The binder covers a patch on NADH-quinone oxidoreductase subunit C from a Candidatus Bathyarchaeota archaeon, where a helix lies beside strands and charged side chains border a hydrophobic surface. The binder, a minibinder of 83 residues, meets it with helices 3 and 4. Every structure and binding effect described here is computed, not measured.

Target sequence: MIEVLNSLRDLLGSDLFDFYRDRYGRYYLLTKAERILDVVGLIVKFDGRFIALSANDLGSLGFELIYHFDFSGFGEPHVVSIKVRVSRENPVIKSIVNIVEAANWAEREIMELMGVKFEGHPDPRRLFLPYAWPKEEVA

Starting binder: DDDEVDVFERVLARFTDEEIAEYVAERVRRLQEALERAEREAADGDEEAEEDILIIEFLFEQLRNAPPSAFATVLRRIDRFLQ

Structure prediction before any mutation:
Amino acid sequence: MIEVLNSLRDLLGSDLFDFYRDRYGRYYLLTKAERILDVVGLIVKFDGRFIALSANDLGSLGFELIYHFDFSGFGEPHVVSIKVRVSRENPVIKSIVNIVEAANWAEREIMELMGVKFEGHPDPRRLFLPYAWPKEEVA
Amino acid sequence: DDDEVDVFERVLARFTDEEIAEYVAERVRRLQEALERAEREAADGDEEAEEDILIIEFLFEQLRNAPPSAFATVLRRIDRFLQ
């Protein structure tokens, strides 16, 4: 765990805006939305596994996206969560699906609920064409 | 800019420069004590203490480099750690 946290701190440098642990032992790092691919790439290099993507509406301050990763390969859960913020006026961030395919549904859900655009996100209908459940047929 | 900065600015407006310096000095002292404790515990093999050292180092860096507009945010992060 220390090696992952050290590497994230070194990667981000002055782009690391907050770094803390909650009362459940889960780590949080806040950085620029533009750094998300760099961070996720490093996390995957350490065998981190995507758990979930959540979002908070910050009102006029925009949206906060929280990417949750697990490093439980050592027998105990170790959660590191990456927080980024996007403006309400231009709520855009690069999709991580090309690095972490498991994020596909989570990014789609956030797009539909919050209106955040994930650049480079594959069209879900293209991924599930023969087995697609009816969605957007009535928009 | 953000809500955290605005809160700090309102709090600071209620204090003299000497009170602000004393408030910061007290947080620095408590962080240094926490660092020394974590270093002893890490030397005894405490893995969480090793991770605490990383967080404390981050907080000192924030305090050293923060512009005045960010002091409230940094101090709040320090208090979050010390609680």
């Amino acid at each position: 765990m220390i090696e992952v946290l050290n590497s994230l701190r070194d990667l981000l440098g002055s782009d690391l805006f907050d770094f803390y642990r909650d009362r459940y032992g889960r780590y949080y790092l806040l950085t620029k939305a533009e750094r998300i691919l760099d961070v996720v790439g490093l996390i995957v290099k350490f065998d981190g596994r995507f758990i979930a993507l959540s979002a908070n509406d910050l009102g006029s301050l925009g949206f906060e996206l929280i990417y949750h990763f697990d490093f439980s390969g050592f027998g105990e859960p170790h959660v590191v969560s990456i927080k980024v913020r996007v403006s309400r006026e231009n709520p855009v961030i690069k999709s991580i699906v090309n690095i972490v395919e498991a994020a596909n549904w989570a990014e789609r859900e956030i797009m539909e609920l919050m209106g955040v655009k994930f650049e480079g996100h594959p069209d879900p209908r293209r991924l599930f064409l023969p087995y697609a459940w009816p969605k957007e047929e009535v928009a | 800019d953000d809500d955290e900065v605005d809160v700090f600015e309102r709090v600071l407006a209620r204090f003299t420069d000497e009170e602000i310096a004393e408030y910061v000095a007290e947080r620095v002292r408590r962080l240094q004590e926490a660092l020394e404790r974590a270093e002893r515990e890490a030397a005894d093999g405490d893995e969480e203490a090793e991770e605490d050292i990383l967080i404390i180092e981050f907080l000192f860096e924030q305090l050293r480099n923060a512009p005045p507009s960010a002091f409230a945010t940094v101090l709040r992060r320090i208090d979050r750690f010390l609680q």

Each round mutates the parent, meaning the best design so far.

## Round 1: D2I, L54F, I55Y

What happens when two central binder residues turn aromatic? L54 rests against the target's I2, L5, N6 and F19, and I55 against F19, Y20 and Y27, while D2 has no steady contact. The variant underperforms badly in silico and cannot be placed reliably on the target. The rings may crowd the interface, but no single mutation can be blamed.

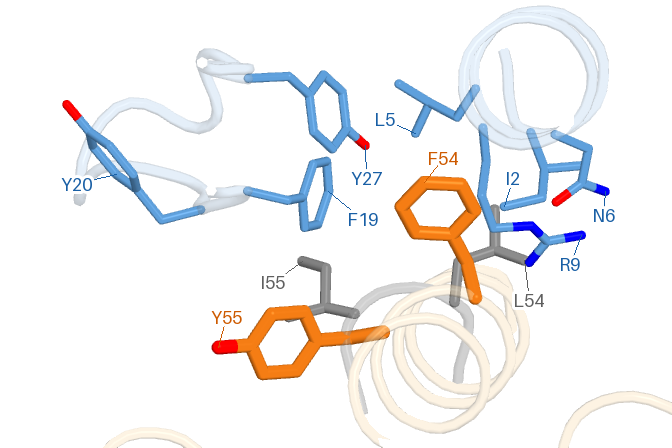
L54F and I55Y by target I2, L5, N6, R9, F19, Y20 and Y27, with old side chains gray, new ones orange and target residues blue. These views use one predicted model apiece and draw its polar contacts as dashes; only those that persist from model to model count as bonds in the text.

## Round 2: D3I

Does a hydrophobic side chain matter at binder D3, in helix 1, which has no lasting hold on the target? Predicted binding is about the same. Isoleucine finds no partner either, and the parent stays.

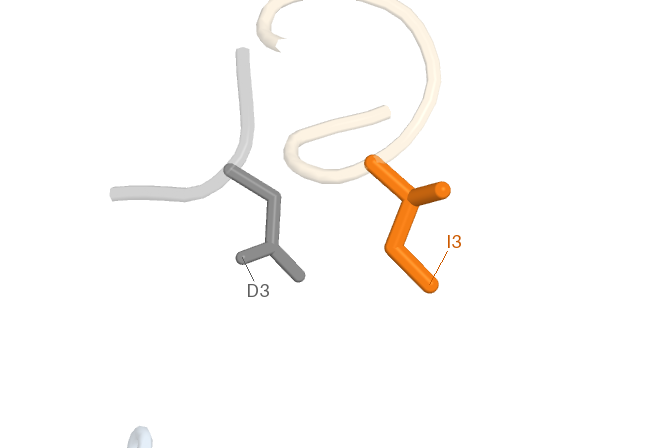
D3I, with the old binder laid onto the new pose and no target residue near enough to draw.

## Round 3: E50D

What does shortening binder E50, which leans on target I2 from helix 3, do? The variant is level with the parent in silico and is not kept. Aspartate still reaches I2, and although binder E48 loses its salt bridge to target R21, there is no evident net cost.

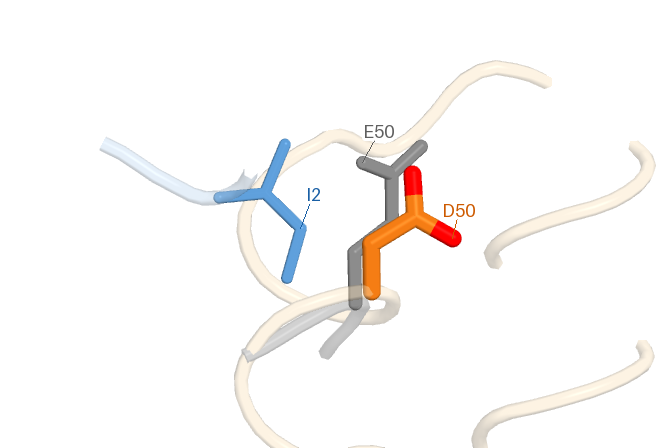
E50D beside target I2.

## Round 4: R37E

How does the design respond to a charge reversal at binder R37, a helix 2 residue with no steady target contact? The mutation is expected to help, and the variant becomes the parent.

E37 does not touch the target either. Elsewhere, binder L54, I55 and R77 gain contact with target R9, R21 and Y20 respectively, while E48 loses its bridge to R21 and R77 its hydrogen bond to the F17 backbone. The effect seems indirect, and the contacts do not explain it.

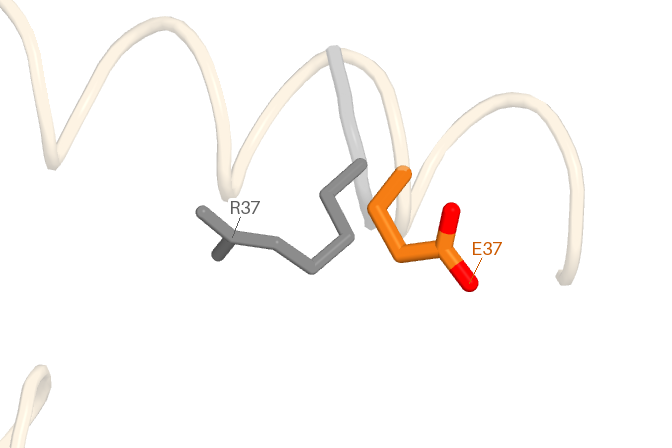
R37E, with no target residue near enough to draw.

## Round 5: F58I

Can isoleucine stand in for binder F58, whose ring lies against target L16, D18 and F19? The variant is predicted to bind far more weakly, and no dependable pose emerges. A smaller, branched side chain probably cannot cover the surface that the flat ring does.

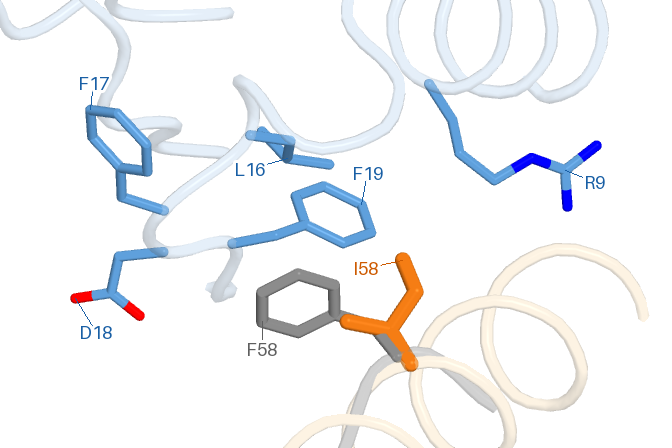
F58I by target R9, L16, F17, D18 and F19, with the variant laid onto the earlier pose.

## Round 6: E48R, L54P, E57L

What follows from these three mutations along helix 3? Binder E48 only grazes target R21, L54 contacts I2, L5, N6 and R9, and E57 brushes R9. Together they are expected to hurt greatly.

R48 brings a positive charge close to R21, P54 keeps only I2 and L5, and L57 still hardly meets R9. Charge repulsion and a proline straining the helix are both plausible causes.

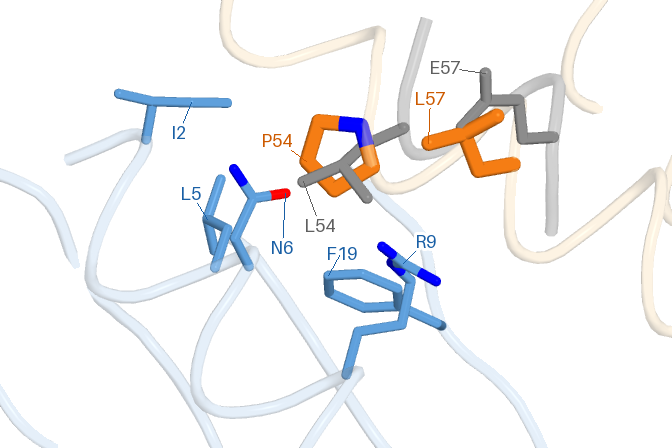
L54P and E57L by target I2, L5, N6, R9 and F19.

## Round 7: E48L, E51A, R77Q

What if three charged binder residues become neutral? E48 skims target R21, and E51 lies against I2, L5 and Y27, hydrogen bonding to the last. R77, in helix 4, forms a salt bridge with D18 and touches Y20, but sits near the target's positive K83. The variant outperforms the parent by a wide margin in silico, and all three mutations are carried forward.

L48 now rests against R21, A51 touches only Y27, and Q77 hydrogen bonds to D18 and the F17 backbone. Binder F58 also gains target F17, and the L54 backbone accepts a hydrogen bond from R9. Removing an acid from hydrophobic surroundings and easing repulsion near K83 may both contribute, but the credit belongs to the set.

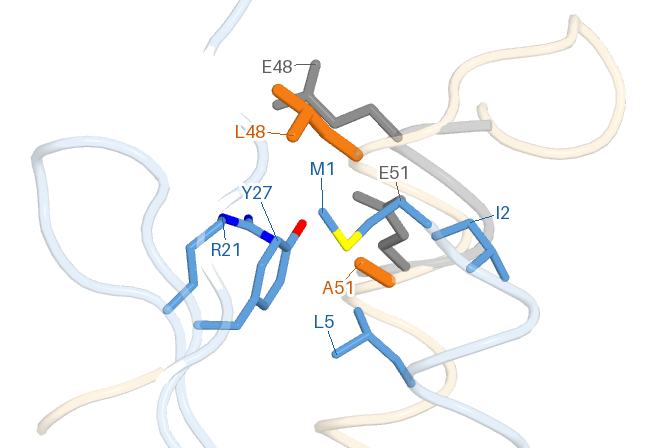
E51A and E48L by target M1, I2, L5, R21 and Y27.

## Round 8: F58V

How does valine fare in place of binder F58, which now spans target L16, F17, D18 and F19? The variant falls far below the parent in silico. V58 reaches only L16 and F19, and binder Q77 loses both hydrogen bonds. Binder Q62 picks up contacts with L16 and F17, but these apparently cannot replace the ring.

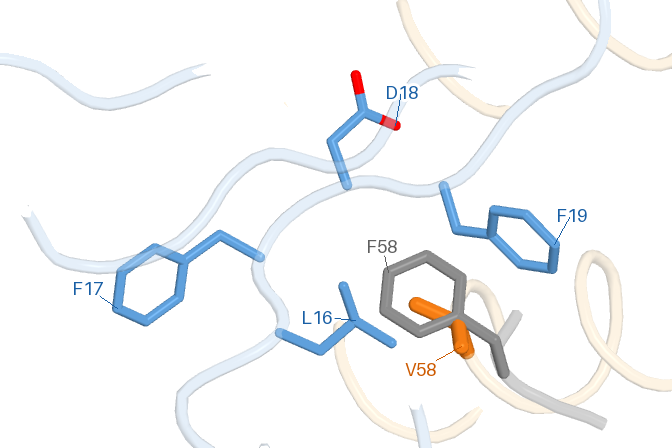
F58V by target L16, F17, D18 and F19.

## Round 9: R80I

What comes of making binder R80 hydrophobic, given that it pairs with target D18 and lies along Y20? Much weaker binding is predicted. I80 holds neither residue, and binder L54 loses its side-chain contact with R9. Arginine likely suits this spot by offering both a charge for the acid and a long stem for the ring.

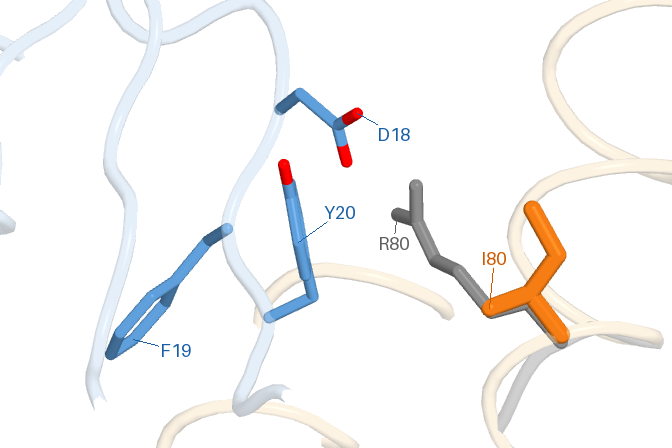
R80I by target D18, F19 and Y20.

## Round 10: I20L, E39Q, Q62N

Do three conservative swaps register? Binder I20 and E39, in helix 2, make no steady target contact, while Q62 hydrogen bonds to the target's F17 backbone. Predicted binding hardly moves, so the parent stays. L20 and Q39 remain out of contact, and the shorter N62 just grazes F17, suggesting that this hydrogen bond is dispensable.

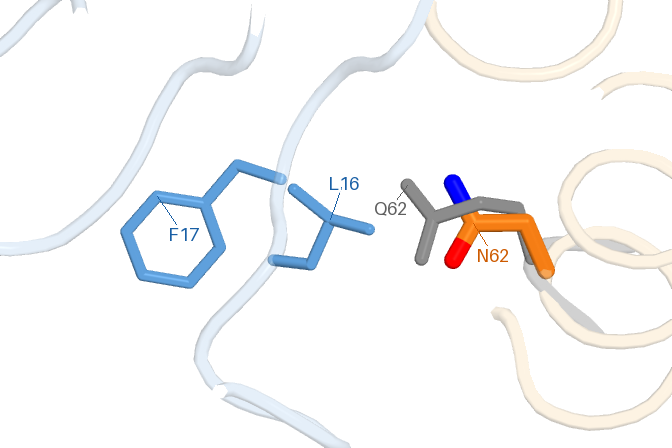
Q62N by target L16 and F17.

## Round 11: S69K

What about adding a positive charge at binder S69, a helix 4 residue that does not engage the target? The mutation is expected to be neutral and is not kept. Lysine gains no lasting contact.

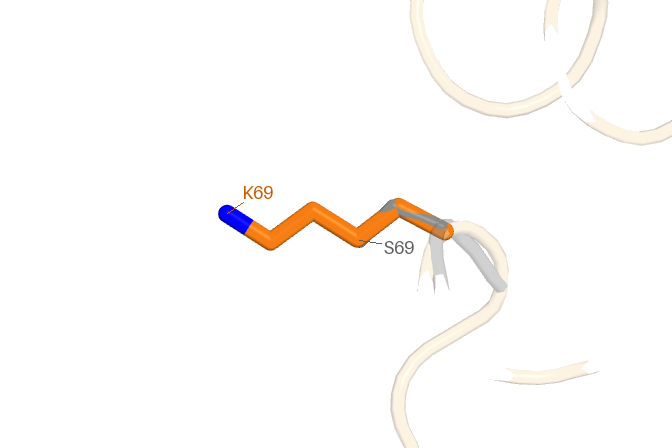
S69K, with no target residue near enough to draw.

## Round 12: D52E, L54F, F58L

What if the ring moves from binder position 58 to 54 and a neighbouring acid is lengthened? D52 bridges to target R21, L54 contacts L5, N6, R9 and F19, and F58 covers L16 through F19. The variant underperforms severely in silico, and its placement is uncertain. Losing the ring at 58 would fit the earlier rounds, though the other mutations may share the blame.

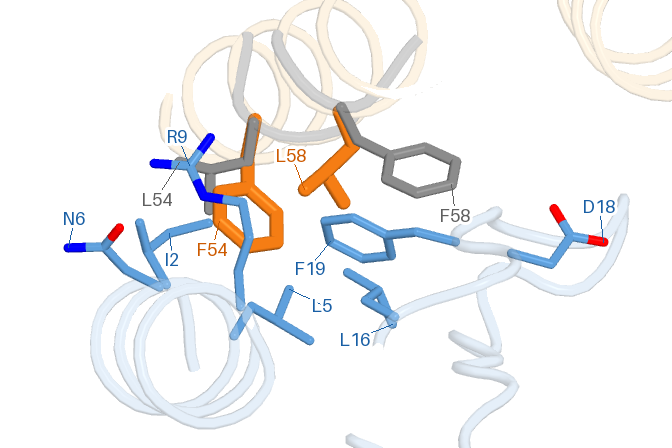
L54F and F58L by target I2, L5, N6, R9, L16, D18 and F19, with the variant laid onto the earlier pose.

## Round 13: V7A

Does trimming binder V7, in helix 1 and without a steady target partner, have an effect? The variant matches the parent in silico and does not replace it. Alanine likewise stays clear of the target.

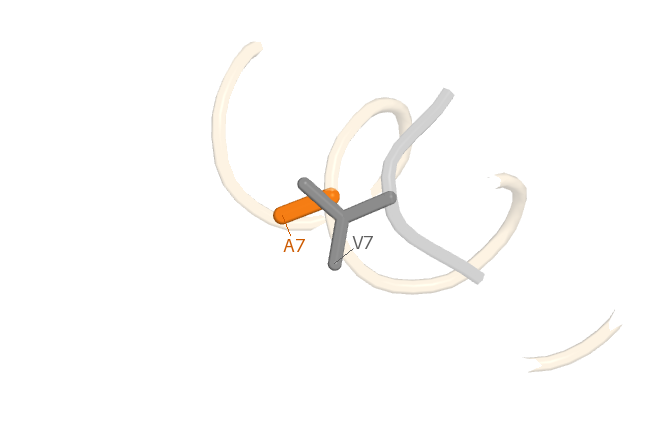
V7A, with no target residue near enough to draw.

## Round 14: Q77K

What does a positive charge do in place of binder Q77, which hydrogen bonds to target D18 and the F17 backbone? Binding is predicted to be much the same, and Q77 stays. Lysine keeps the backbone bond and still touches D18, though without a hydrogen bond to it. Removing the charge here is therefore unlikely to explain round 7 alone.

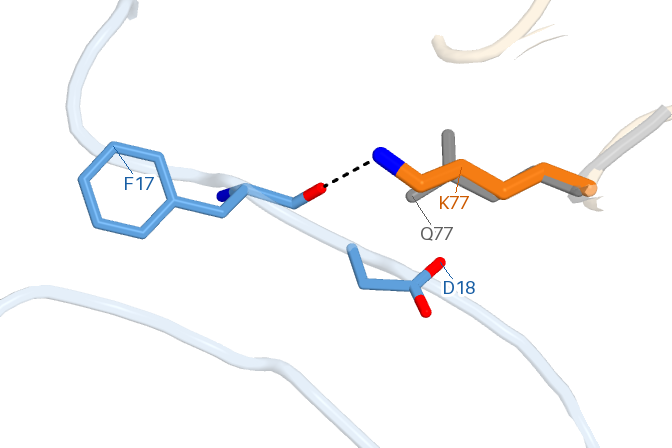
Q77K by target F17 and D18.

## Round 15: L54V

Is valine interchangeable with binder L54, which sits among target L5, N6, R9 and F19? The variant is predicted to bind more weakly. V54 touches the same residues, but the backbone hydrogen bond to R9 disappears. Valine's shorter reach and poorer fit in helices may loosen the packing.

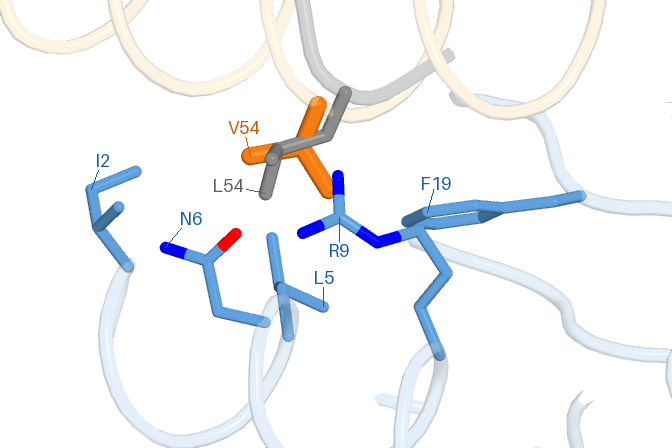
L54V by target I2, L5, N6, R9 and F19.

## Round 16: D2L, Q77A, R80Y

What results from replacing three polar binder residues? D2 now touches target L61, Q77 bonds to F17 and D18, and R80 holds D18 and Y20. The combination is expected to hurt heavily, and it yields no trustworthy pose. Stripping D18 of both polar partners is a likely cause, although D2L may also count.

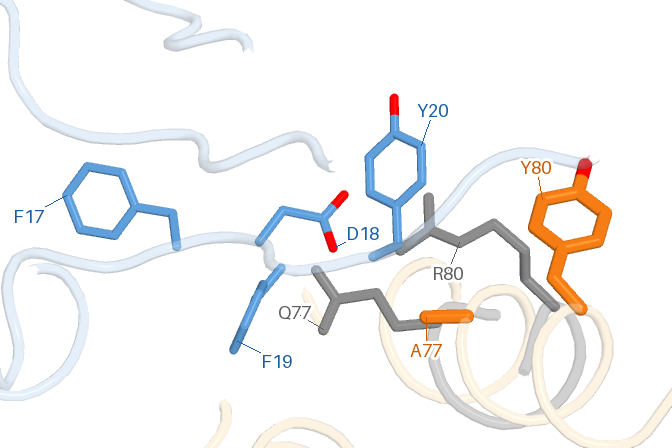
R80Y and Q77A by target F17, D18, F19 and Y20, with the variant laid onto the earlier pose.

## Round 17: L35Y, F58V, Q83N

How does F58V behave alongside mutations away from the interface? Binder F58 covers target L16 through F19, whereas L35 in helix 2 and the terminal Q83 have no steady contact. The variant greatly underperforms in silico, with no convincing position on the target. F58V was very costly by itself, so it could account for this.

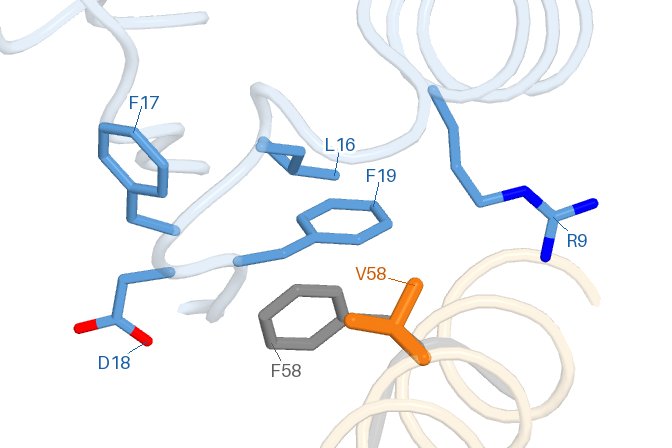
F58V by target R9, L16, F17, D18 and F19, with the variant laid onto the earlier pose.

## What the target asks of a binder

The best design is the one from round 7, carrying R37E, E48L, E51A and R77Q. It is predicted to bind far more tightly than the start, with a confidently modelled interface.

Final binder: DDDEVDVFERVLARFTDEEIAEYVAERVRRLQEALEEAEREAADGDELAEADILIIEFLFEQLRNAPPSAFATVLRQIDRFLQ

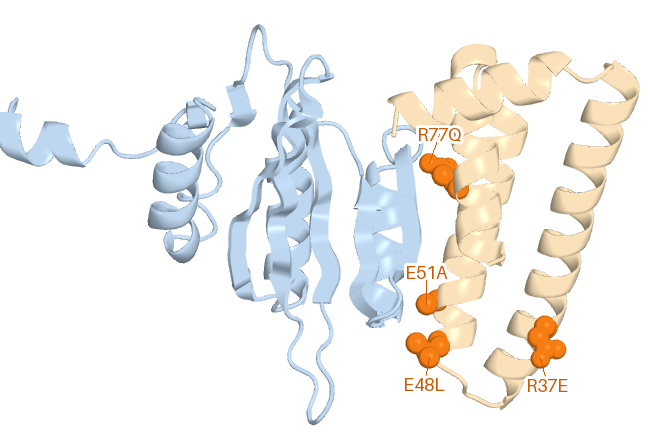
The final complex, with the target pale blue, the binder pale orange and side chains that differ from the start as orange spheres.

The predictions favor a hydrophobic centre on binder helix 3: phenylalanine at 58 over target L16 through F19, and leucine at 54 among L5, N6, R9 and F19. Binder I55 adjoins them on F19 and Y20, though it is never tested alone.

At the edges, they favor arginine at binder 80 for target D18 and Y20, and a hydrogen bond donor, glutamine or lysine, at 77 for the F17 backbone. Leucine at 48 and alanine at 51 are favored as part of a set with Q77, and glutamate at 37 for unclear reasons. Binder D52 and E57 pair with target R21 and R9, but their separate worth is unknown.

The predictions argue against smaller aliphatic residues at binder 58, valine at 54 and loss of the arginine at 80. Rings at 54 or 55, proline at 54 and arginine at 48 also look unfavorable, though they appear only in combinations.